The target is the S4 RNA-binding domain of tyrosine--tRNA ligase from Cereibacter sphaeroides: LSVAHFLVAAGLVASGKEAKRLVAESGLRFNNEPVGDANAPVTAATVGEELKVSIGRKKHKLVRLS

The starting binder is a 119-residue nanobody (VHH): QLQLQESGPGLVKPSETLSLTCTVSGGSVSEPGYFWGWIRQPPGKGLEWIGHISNLIHYIYEPSLENRVTISVDTSKNQFSLKLSSVTAADTAVYYCARELSFGNIDHRGQGTLVTVSS

Predicted structure:
Amino acid sequence: LSVAHFLVAAGLVASGKEAKRLVAESGLRFNNEPVGDANAPVTAATVGEELKVSIGRKKHKLVRLS
Amino acid sequence: QLQLQESGPGLVKPSETLSLTCTVSGGSVSEPGYFWGWIRQPPGKGLEWIGHISNLIHYIYEPSLENRVTISVDTSKNQFSLKLSSVTAADTAVYYCARELSFGNIDHRGQGTLVTVSS
């Protein structure tokens, strides 16, 4: 599961194109760390117990796997 | 045809858990491509997104709620639920359940239910 596919599957963005644009614009952070590659893998270890996803300066969401 | 109906107590004491259920009719919570979410509107303020879940794999919620949010789905009853722990007066609001296509893209919303947290 790529970063782009993860964002779409979590309902955080409407499309993979939007996800890739966010990464290209440096607008995406996982646990406050910039994400530089929209094709990087996202695993259960990436999420851990809870992952903070930041979109731009003001949009933050917390993600848990159920 | 799709209908969403909130149910649960309208009065909750501070420090307790707010618990609401959304019953879905005319559709299925298991239908792929949708997210099942909760939003609220505190008195005199705008809408505040709380969180959503899809297919029981994961849920997402607003960080200002300090990890107090749990969202779950009961496919056998065609329902999804919100639990918000450790409530205070700031959690008083009209609560809505919703079906979403993505974050903030709501295609159906319930009528809302007022939950008051007593001071």
């Amino acid at each position: 599961l790529s970063v782009a596919h993860f964002l779409v599957a979590a309902g955080l963005v409407a499309s993979g194109k939007e996800a890739k644009r966010l990464v290209a614009e440096s607008g995406l952070r996982f646990n406050n760390e910039p994400v530089g590659d929209a094709n990087a893998p996202v695993t259960a270890a990436t999420v851990g117990e809870e992952l903070k996803v930041s979109i731009g300066r003001k949009k933050h969401k917390l993600v848990r796997l159920s | 045809q799709l209908q969403l109906q909130e149910s649960g107590p309208g009065l909750v004491k501070p420090s307790e858990t707010l618990s609401l259920t959304c019953t879905v009719s005319g559709g299925s919570v298991s239908e792929p491509g949708y997210f099942w979410g909760w939003i609220r509107q505190p008195p005199g303020k705008g809408l505040e997104w709380i969180g959503h879940i899809s297919n029981l794999i994961h849920y997402i919620y607003e960080p200002s709620l300090e990890n107090r949010v749990t969202i779950s789905v009961d496919t056998s009853k065609n329902q999804f639920s919100l639990k918000l722990s450790s409530v205070t007066a700031a959690d008083t609001a009209v609560y809505y359940c919703a079906r979403e296509l993505s974050f903030g893209n709501i295609d159906h919303r319930g009528q809302g239910t007022l939950v008051t947290v007593s001071s």

The site on the target joins the end of a helix (Val8, Ala9, Ala10) and the following loop (Gly11, Leu12) to a strand running from Lys59 to Leu65, with Glu50 and Ser66 in nearby loops. Numbering is sequential along each chain and follows no antibody scheme. All structures and binding effects here are computed predictions, not experimental findings.

## Variant 1: F35M and Y59D

These edits replace the binder's Phe35 in CDR1 and Tyr59 in CDR2, whose contacts are unknown because the starting design cannot be reliably placed on the target. Where both are made, predicted affinity slips. The variant's placement is also uncertain, so contacts offer no explanation.

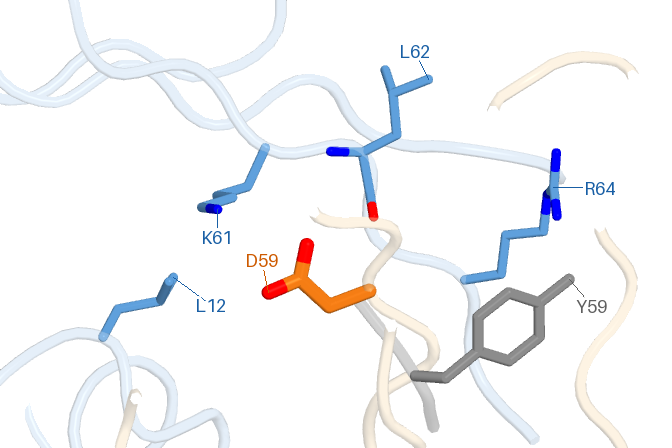
Y59D near target Leu12, Lys61, Leu62 and Arg64, with the old side chain gray, the new one orange and target residues blue. Dashes in these pictures mark polar contacts in a single prediction; the text goes by what most predictions agree on, which may be fewer bonds.

## Variant 2: H58I

H58I trades a polar ring in CDR2 for a branched hydrocarbon, and modelled affinity holds about steady. No clear binding mode emerges, and the edit is set aside.

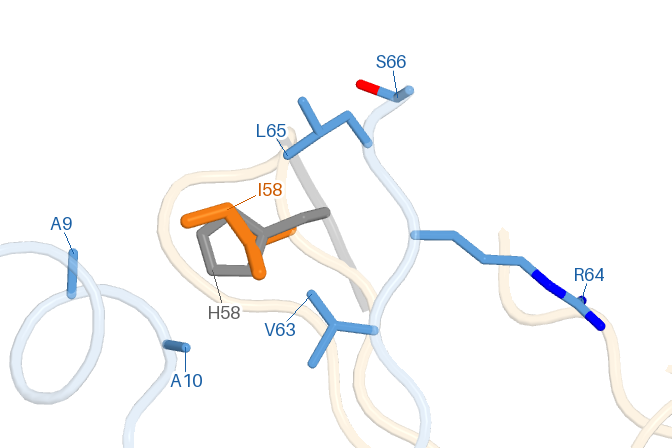
H58I beside target Ala9, Ala10 and Val63 to Ser66.

## Variant 3: Y61H

Applied to the start, Y61H gives CDR2 a smaller ring and is predicted to be roughly neutral for binding. The pose stays unresolved, and Tyr61 is retained.

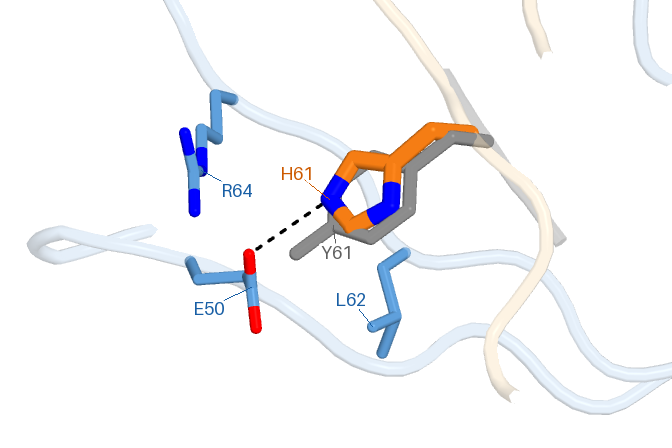
Y61H with target Glu50, Leu62 and Arg64.

## Variant 4: H52N and H58M

If two CDR2 histidines become asparagine and methionine, the complex is expected to form less readily. Without a dependable structure, the cause remains open.

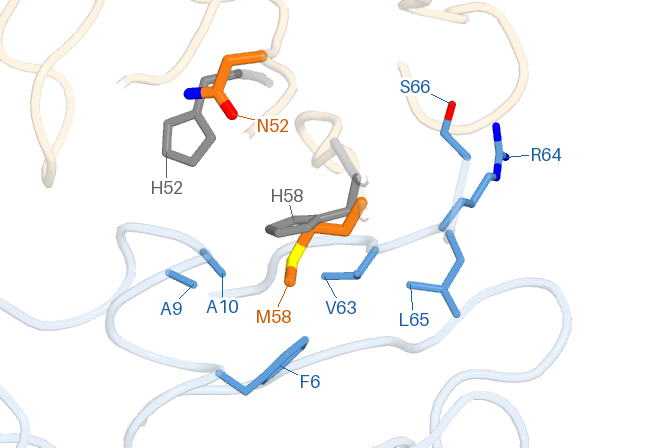
H52N and H58M near target Phe6, Ala9, Ala10 and Val63 to Ser66.

## Variant 5: Y59R and F103W

Carrying a positive charge in place of Tyr59 and a larger ring in place of CDR3's Phe103, the binder is predicted to bind less well than the start. Its position is again unclear, and either edit could be responsible.

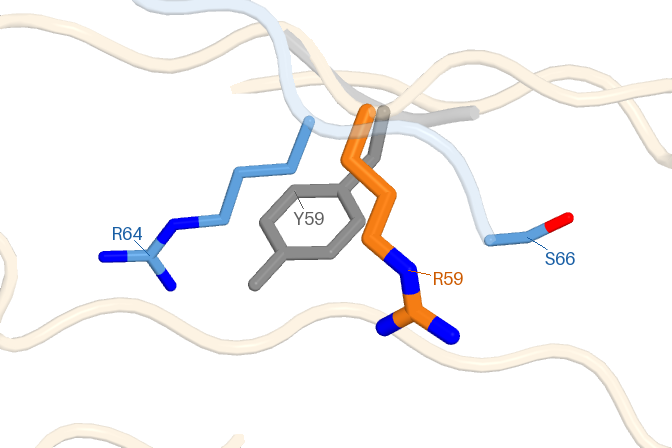
Y59R with target Arg64 and Ser66.

## Variant 6: Y61I and F103R

Upon swapping the binder's Tyr61 for isoleucine and Phe103 for arginine, the modelled complex forms less readily. Two aromatic rings are gone, but there is no trustworthy pose to show whether that is why.

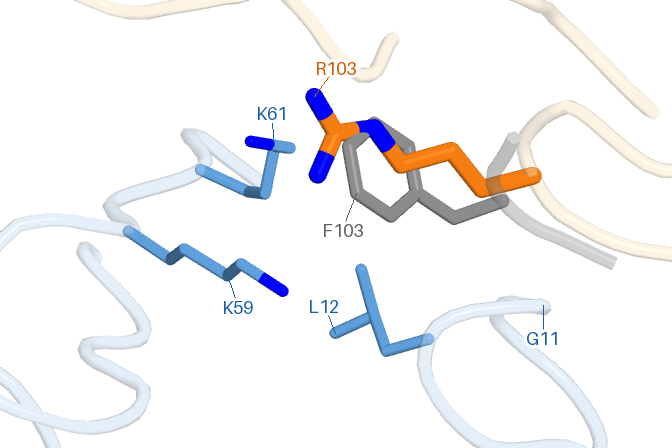
F103R near target Gly11, Leu12, Lys59 and Lys61.

## Variant 7: Y59V

Where the binder's Tyr59 alone becomes valine, predicted affinity climbs above that of the start. A credible pose appears, with Val59 resting against target Val63, and CDR2 makes backbone hydrogen bonds to target Leu62, Arg64 and Ser66. Valine branches at its beta carbon and favors extended backbones, which may help CDR2 pair with the target strand. This becomes the best design so far.

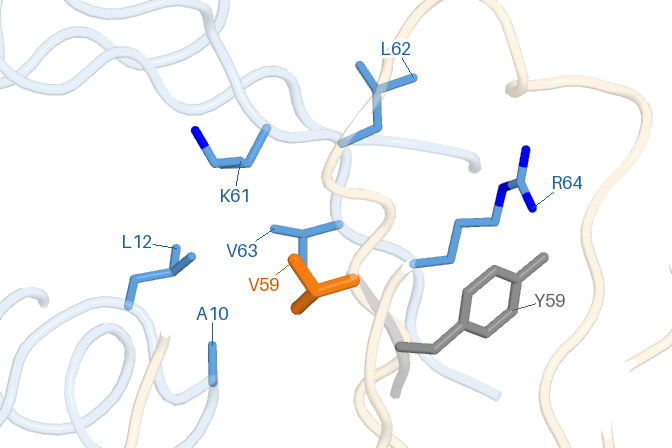
Y59V among target Ala10, Leu12 and Lys61 to Arg64.

## Variant 8: I57G

The binder's Ile57 lies against target Ala9 and Ala10. I57G removes that side chain, and computed affinity falls sharply. The pose becomes uncertain again, probably because glycine both gives up the hydrophobic contact and loosens the CDR2 backbone.

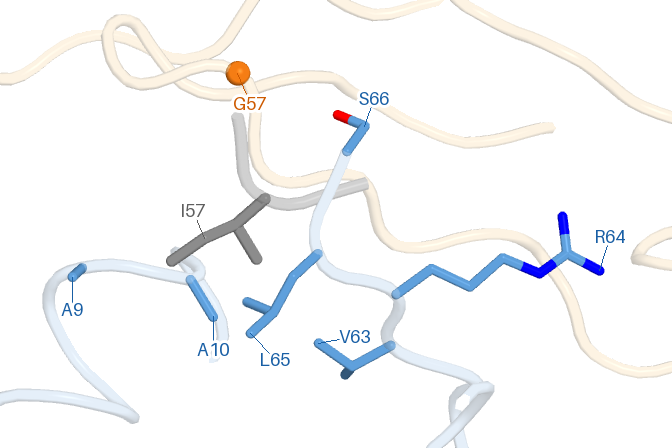
I57G laid onto the earlier design's pose, near target Ala9, Ala10 and Val63 to Ser66.

## Variant 9: F35Y

The binder's Phe35 covers target Ala9, Ala10 and Gly11. Adding a hydroxyl through F35Y is predicted to disfavor binding. The variant cannot be placed with confidence; perhaps the helix end offers the hydroxyl too little room or no suitable partner.

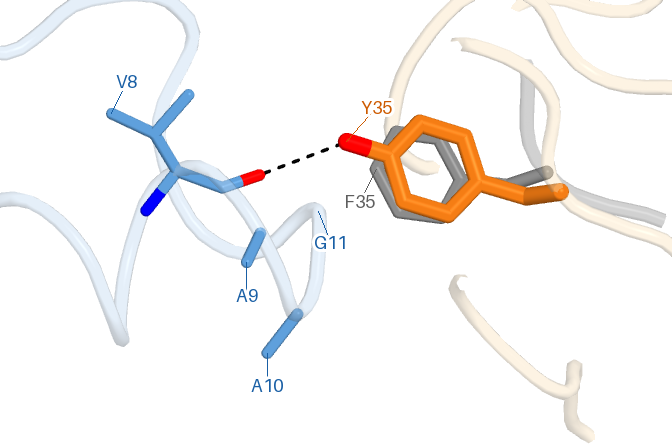
F35Y beside target Val8 to Gly11.

## Variant 10: F35M and L56W

The binder's Phe35 sits on the helix end, while its Leu56 touches target Ser66 and hydrogen-bonds to it through the backbone. If they become methionine and tryptophan, the complex is expected to form less readily. No reliable pose remains to explain the loss, and the Y59V design stays ahead.

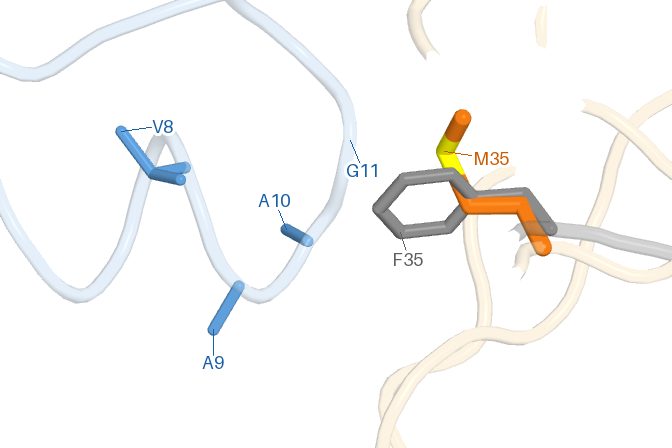
F35M beside target Val8 to Gly11.

## Variant 11: H58I and I60V

The binder's His58 and Ile60 pair, backbone to backbone, with target Arg64 and Leu62 respectively. Carrying H58I and I60V, the binder is greatly improved in predicted binding, and both edits are kept.

Ile58 now covers target Ala9 and Ala10, and Val60 nestles among Ala10, Lys61 and Val63. Target Leu62 pairs with the binder's Tyr61 instead, suggesting that CDR2 has slid by one residue to seat two hydrophobic side chains against the site. Meanwhile, binder Phe35 lets go of target Ala9, and binder His52 of Gly11. H58I alone was neutral in the starting design, but I60V is untested alone, so neither gets sole credit.

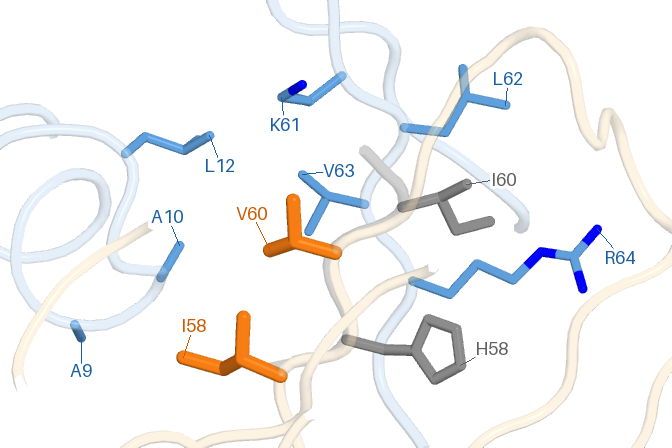
H58I and I60V, with the old binder laid onto the new pose, near target Ala9, Ala10, Leu12 and Lys61 to Arg64.

## Variant 12: S54T and F103P

The binder's Ser54 hydrogen-bonds to the backbone of target Ala9, and its Phe103 leans on target Lys59 and Lys61. Upon S54T and F103P, the modelled complex forms about as readily. Thr54 touches target Ala10, Pro103 meets Val13 and Ala14, and binder His52 regains Gly11. The new contacts may simply offset the lost ones, and neither edit is kept.

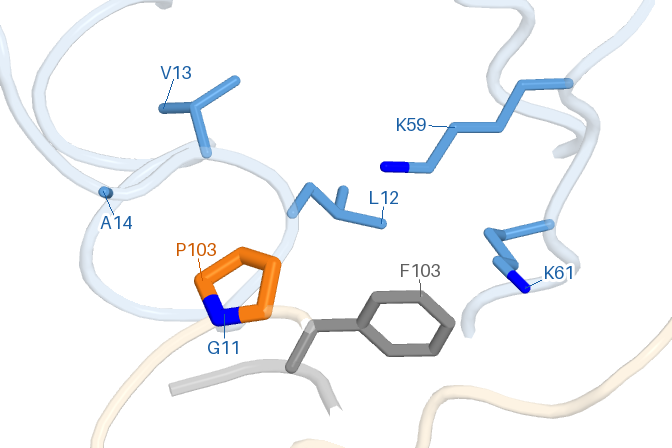
F103P with target Gly11 to Ala14, Lys59 and Lys61.

## Variant 13: L56T and Y61E

The binder's Leu56 now only grazes target Ser66. Its Tyr61 hydrogen-bonds to target Glu50 and Arg64, lies against Leu62 and Arg64, and pairs with the Leu62 backbone. Where L56T and Y61E are made, predicted affinity drops steeply.

Thr56 finds no lasting contact. Glu61 keeps the Leu62 contacts and forms a salt bridge with Arg64, but sits near the negative Glu50. Repulsion and the missing ring plausibly outweigh the bridge, though L56T may contribute.

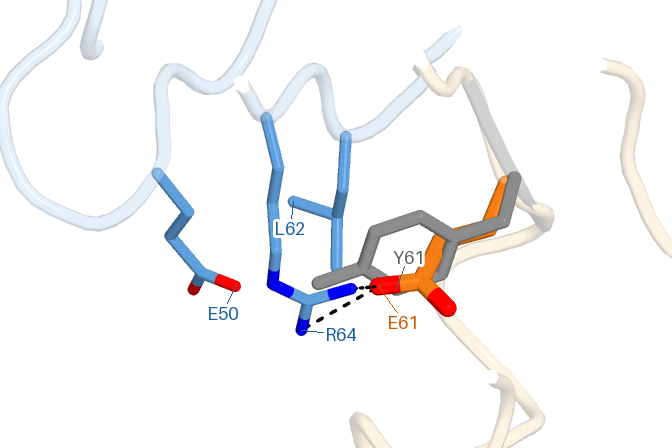
Y61E with target Glu50, Leu62 and Arg64.

## Variant 14: Y61W

Y61W replaces the same tyrosine, with its hydrogen bonds to target Glu50 and Arg64, and computed affinity rises. Trp61 gives up those bonds but keeps the backbone pairing and spreads over target Glu50, Leu62, Val63 and Arg64. Binder Phe35 also recovers target Ala9. Broad packing seems to be worth more here than the hydroxyl's bonds, and this is now the best design so far.

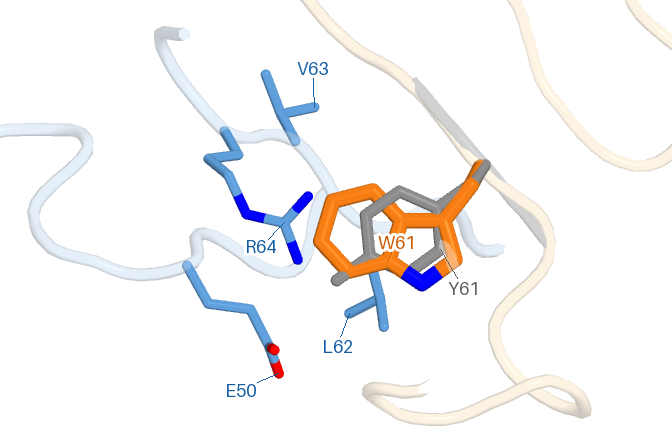
Y61W with target Glu50 and Leu62 to Arg64.

## Variant 15: N55V and I58T

The binder's Asn55 just brushes target Ala9, while its Ile58 covers Ala9 and Ala10. Applied together, N55V and I58T strongly disfavor predicted binding. Val55 makes no consistent contact, and Thr58 touches target Ala10 and Val63. A hydroxyl in this nonpolar patch is a likely cost, although the two edits cannot be separated.

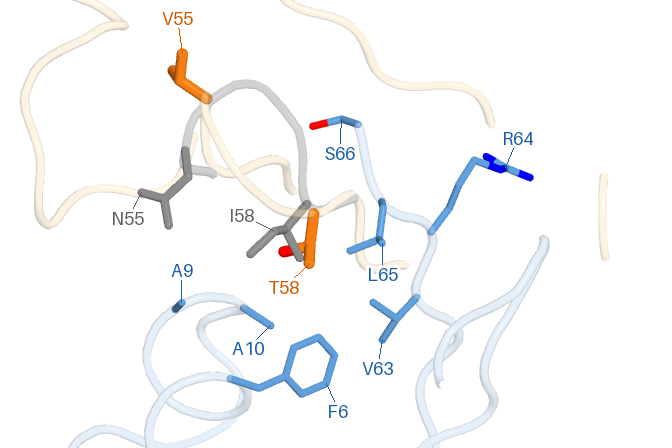
N55V and I58T near target Phe6, Ala9, Ala10 and Val63 to Ser66.

## Variant 16: F35L

The binder's Phe35 again spans target Ala9 to Gly11. If it becomes leucine, the complex is expected to form about as readily. Leu35 reaches only Gly11, which binder His52 now also touches, and framework Val69 loses its hydrogen bond to target Arg64. A smaller nonpolar side chain apparently suffices, but with no gain, Phe35 stays.

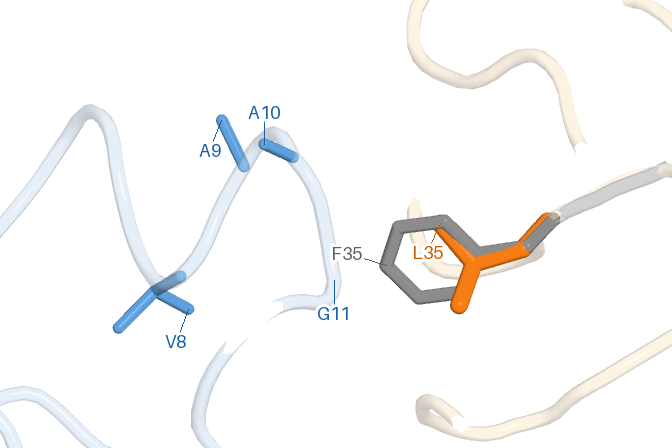
F35L beside target Val8 to Gly11.

## Variant 17: I58L and V59I

The binder's Ile58 rests on target Ala9 and Ala10, and its Val59 pairs with the backbone of target Arg64. Carrying I58L and V59I, the binder is impaired in modelled binding relative to the best design so far.

Leu58 adds target Phe6 and Leu65 to its contacts, and Ile59 adds packing against Arg64 and Ser66, so contacts alone do not explain the loss. Giving up beta branching at position 58 might weaken the strand.

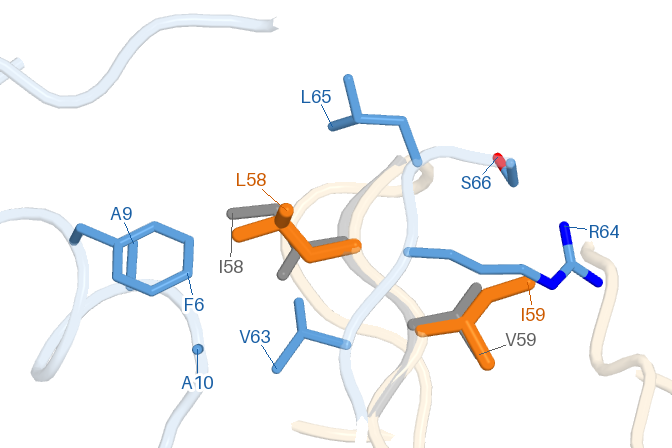
I58L and V59I near target Phe6, Ala9, Ala10 and Val63 to Ser66.

## Variant 18: S54I

The binder's Ser54 hydrogen-bonds to the backbone of target Ala9. Upon S54I, the complex is predicted to form less readily. Ile54 touches target Ala10 but cannot make that bond, and binder Phe35 loses both Ala9 and Ala10. Since threonine was tolerated alongside F103P, crowding may matter as much as the lost bond.

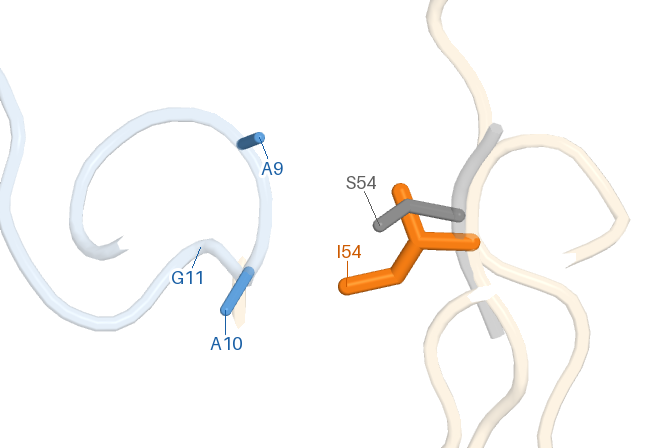
S54I with target Ala9, Ala10 and Gly11.

## Variant 19: I58V and F103Y

The binder's Ile58 contacts target Ala9 and Ala10, and its Phe103 contacts target Lys61. Where I58V and F103Y are made, computed affinity declines. Val58 retains only Ala10, while Tyr103 touches target Lys59 and Lys61 and gains a backbone hydrogen bond with Gly11. Thinner coverage of the helix may outweigh those gains, though either edit could be at fault.

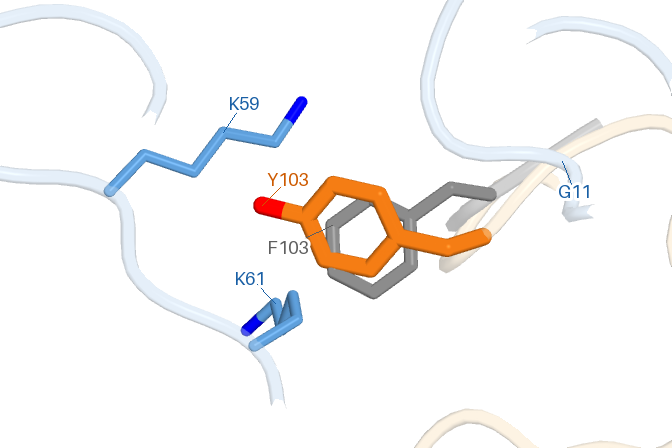
F103Y with target Gly11, Lys59 and Lys61.

## What this target wants

The best design overall is variant 14, which carries H58I, Y59V, I60V and Y61W. It has a confidently modelled interface and is predicted to bind far better than the start.

Its sequence is: QLQLQESGPGLVKPSETLSLTCTVSGGSVSEPGYFWGWIRQPPGKGLEWIGHISNLIIVVWEPSLENRVTISVDTSKNQFSLKLSSVTAADTAVYYCARELSFGNIDHRGQGTLVTVSS

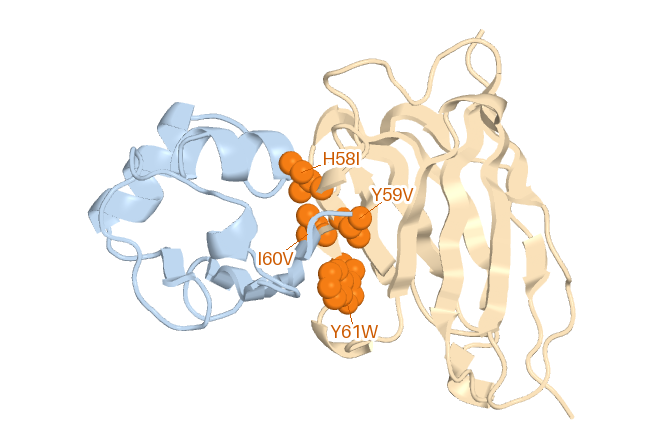
The whole final complex, with the target pale blue, the binder pale orange and side chains that differ from the start as orange spheres.

The predictions favor a CDR2 that lies along the target strand, with binder Ile57, Val59 and Trp61 pairing through their backbones with target Ser66, Arg64 and Leu62. Nonpolar, beta-branched side chains suit its middle: isoleucine at 58 over the target's alanines, and valine at 59 and 60. Position 61 does best with a broad aromatic ring.

Around that core, the models favor phenylalanine or leucine at binder position 35 and a small hydroxyl-bearing residue at 54. Binder His52 hydrogen-bonds to the backbone of target Ala10. Target Lys61 is surrounded by the binder's Trp49, Pro63 and Phe103 and forms a salt bridge with its Glu62.

The predictions argue against glycine at 57, tyrosine at 35 and isoleucine at 54. On the weaker evidence of paired edits, they also discourage charge at 59, an acid at 61 beside target Glu50, and replacing Ile58 with threonine, leucine or valine.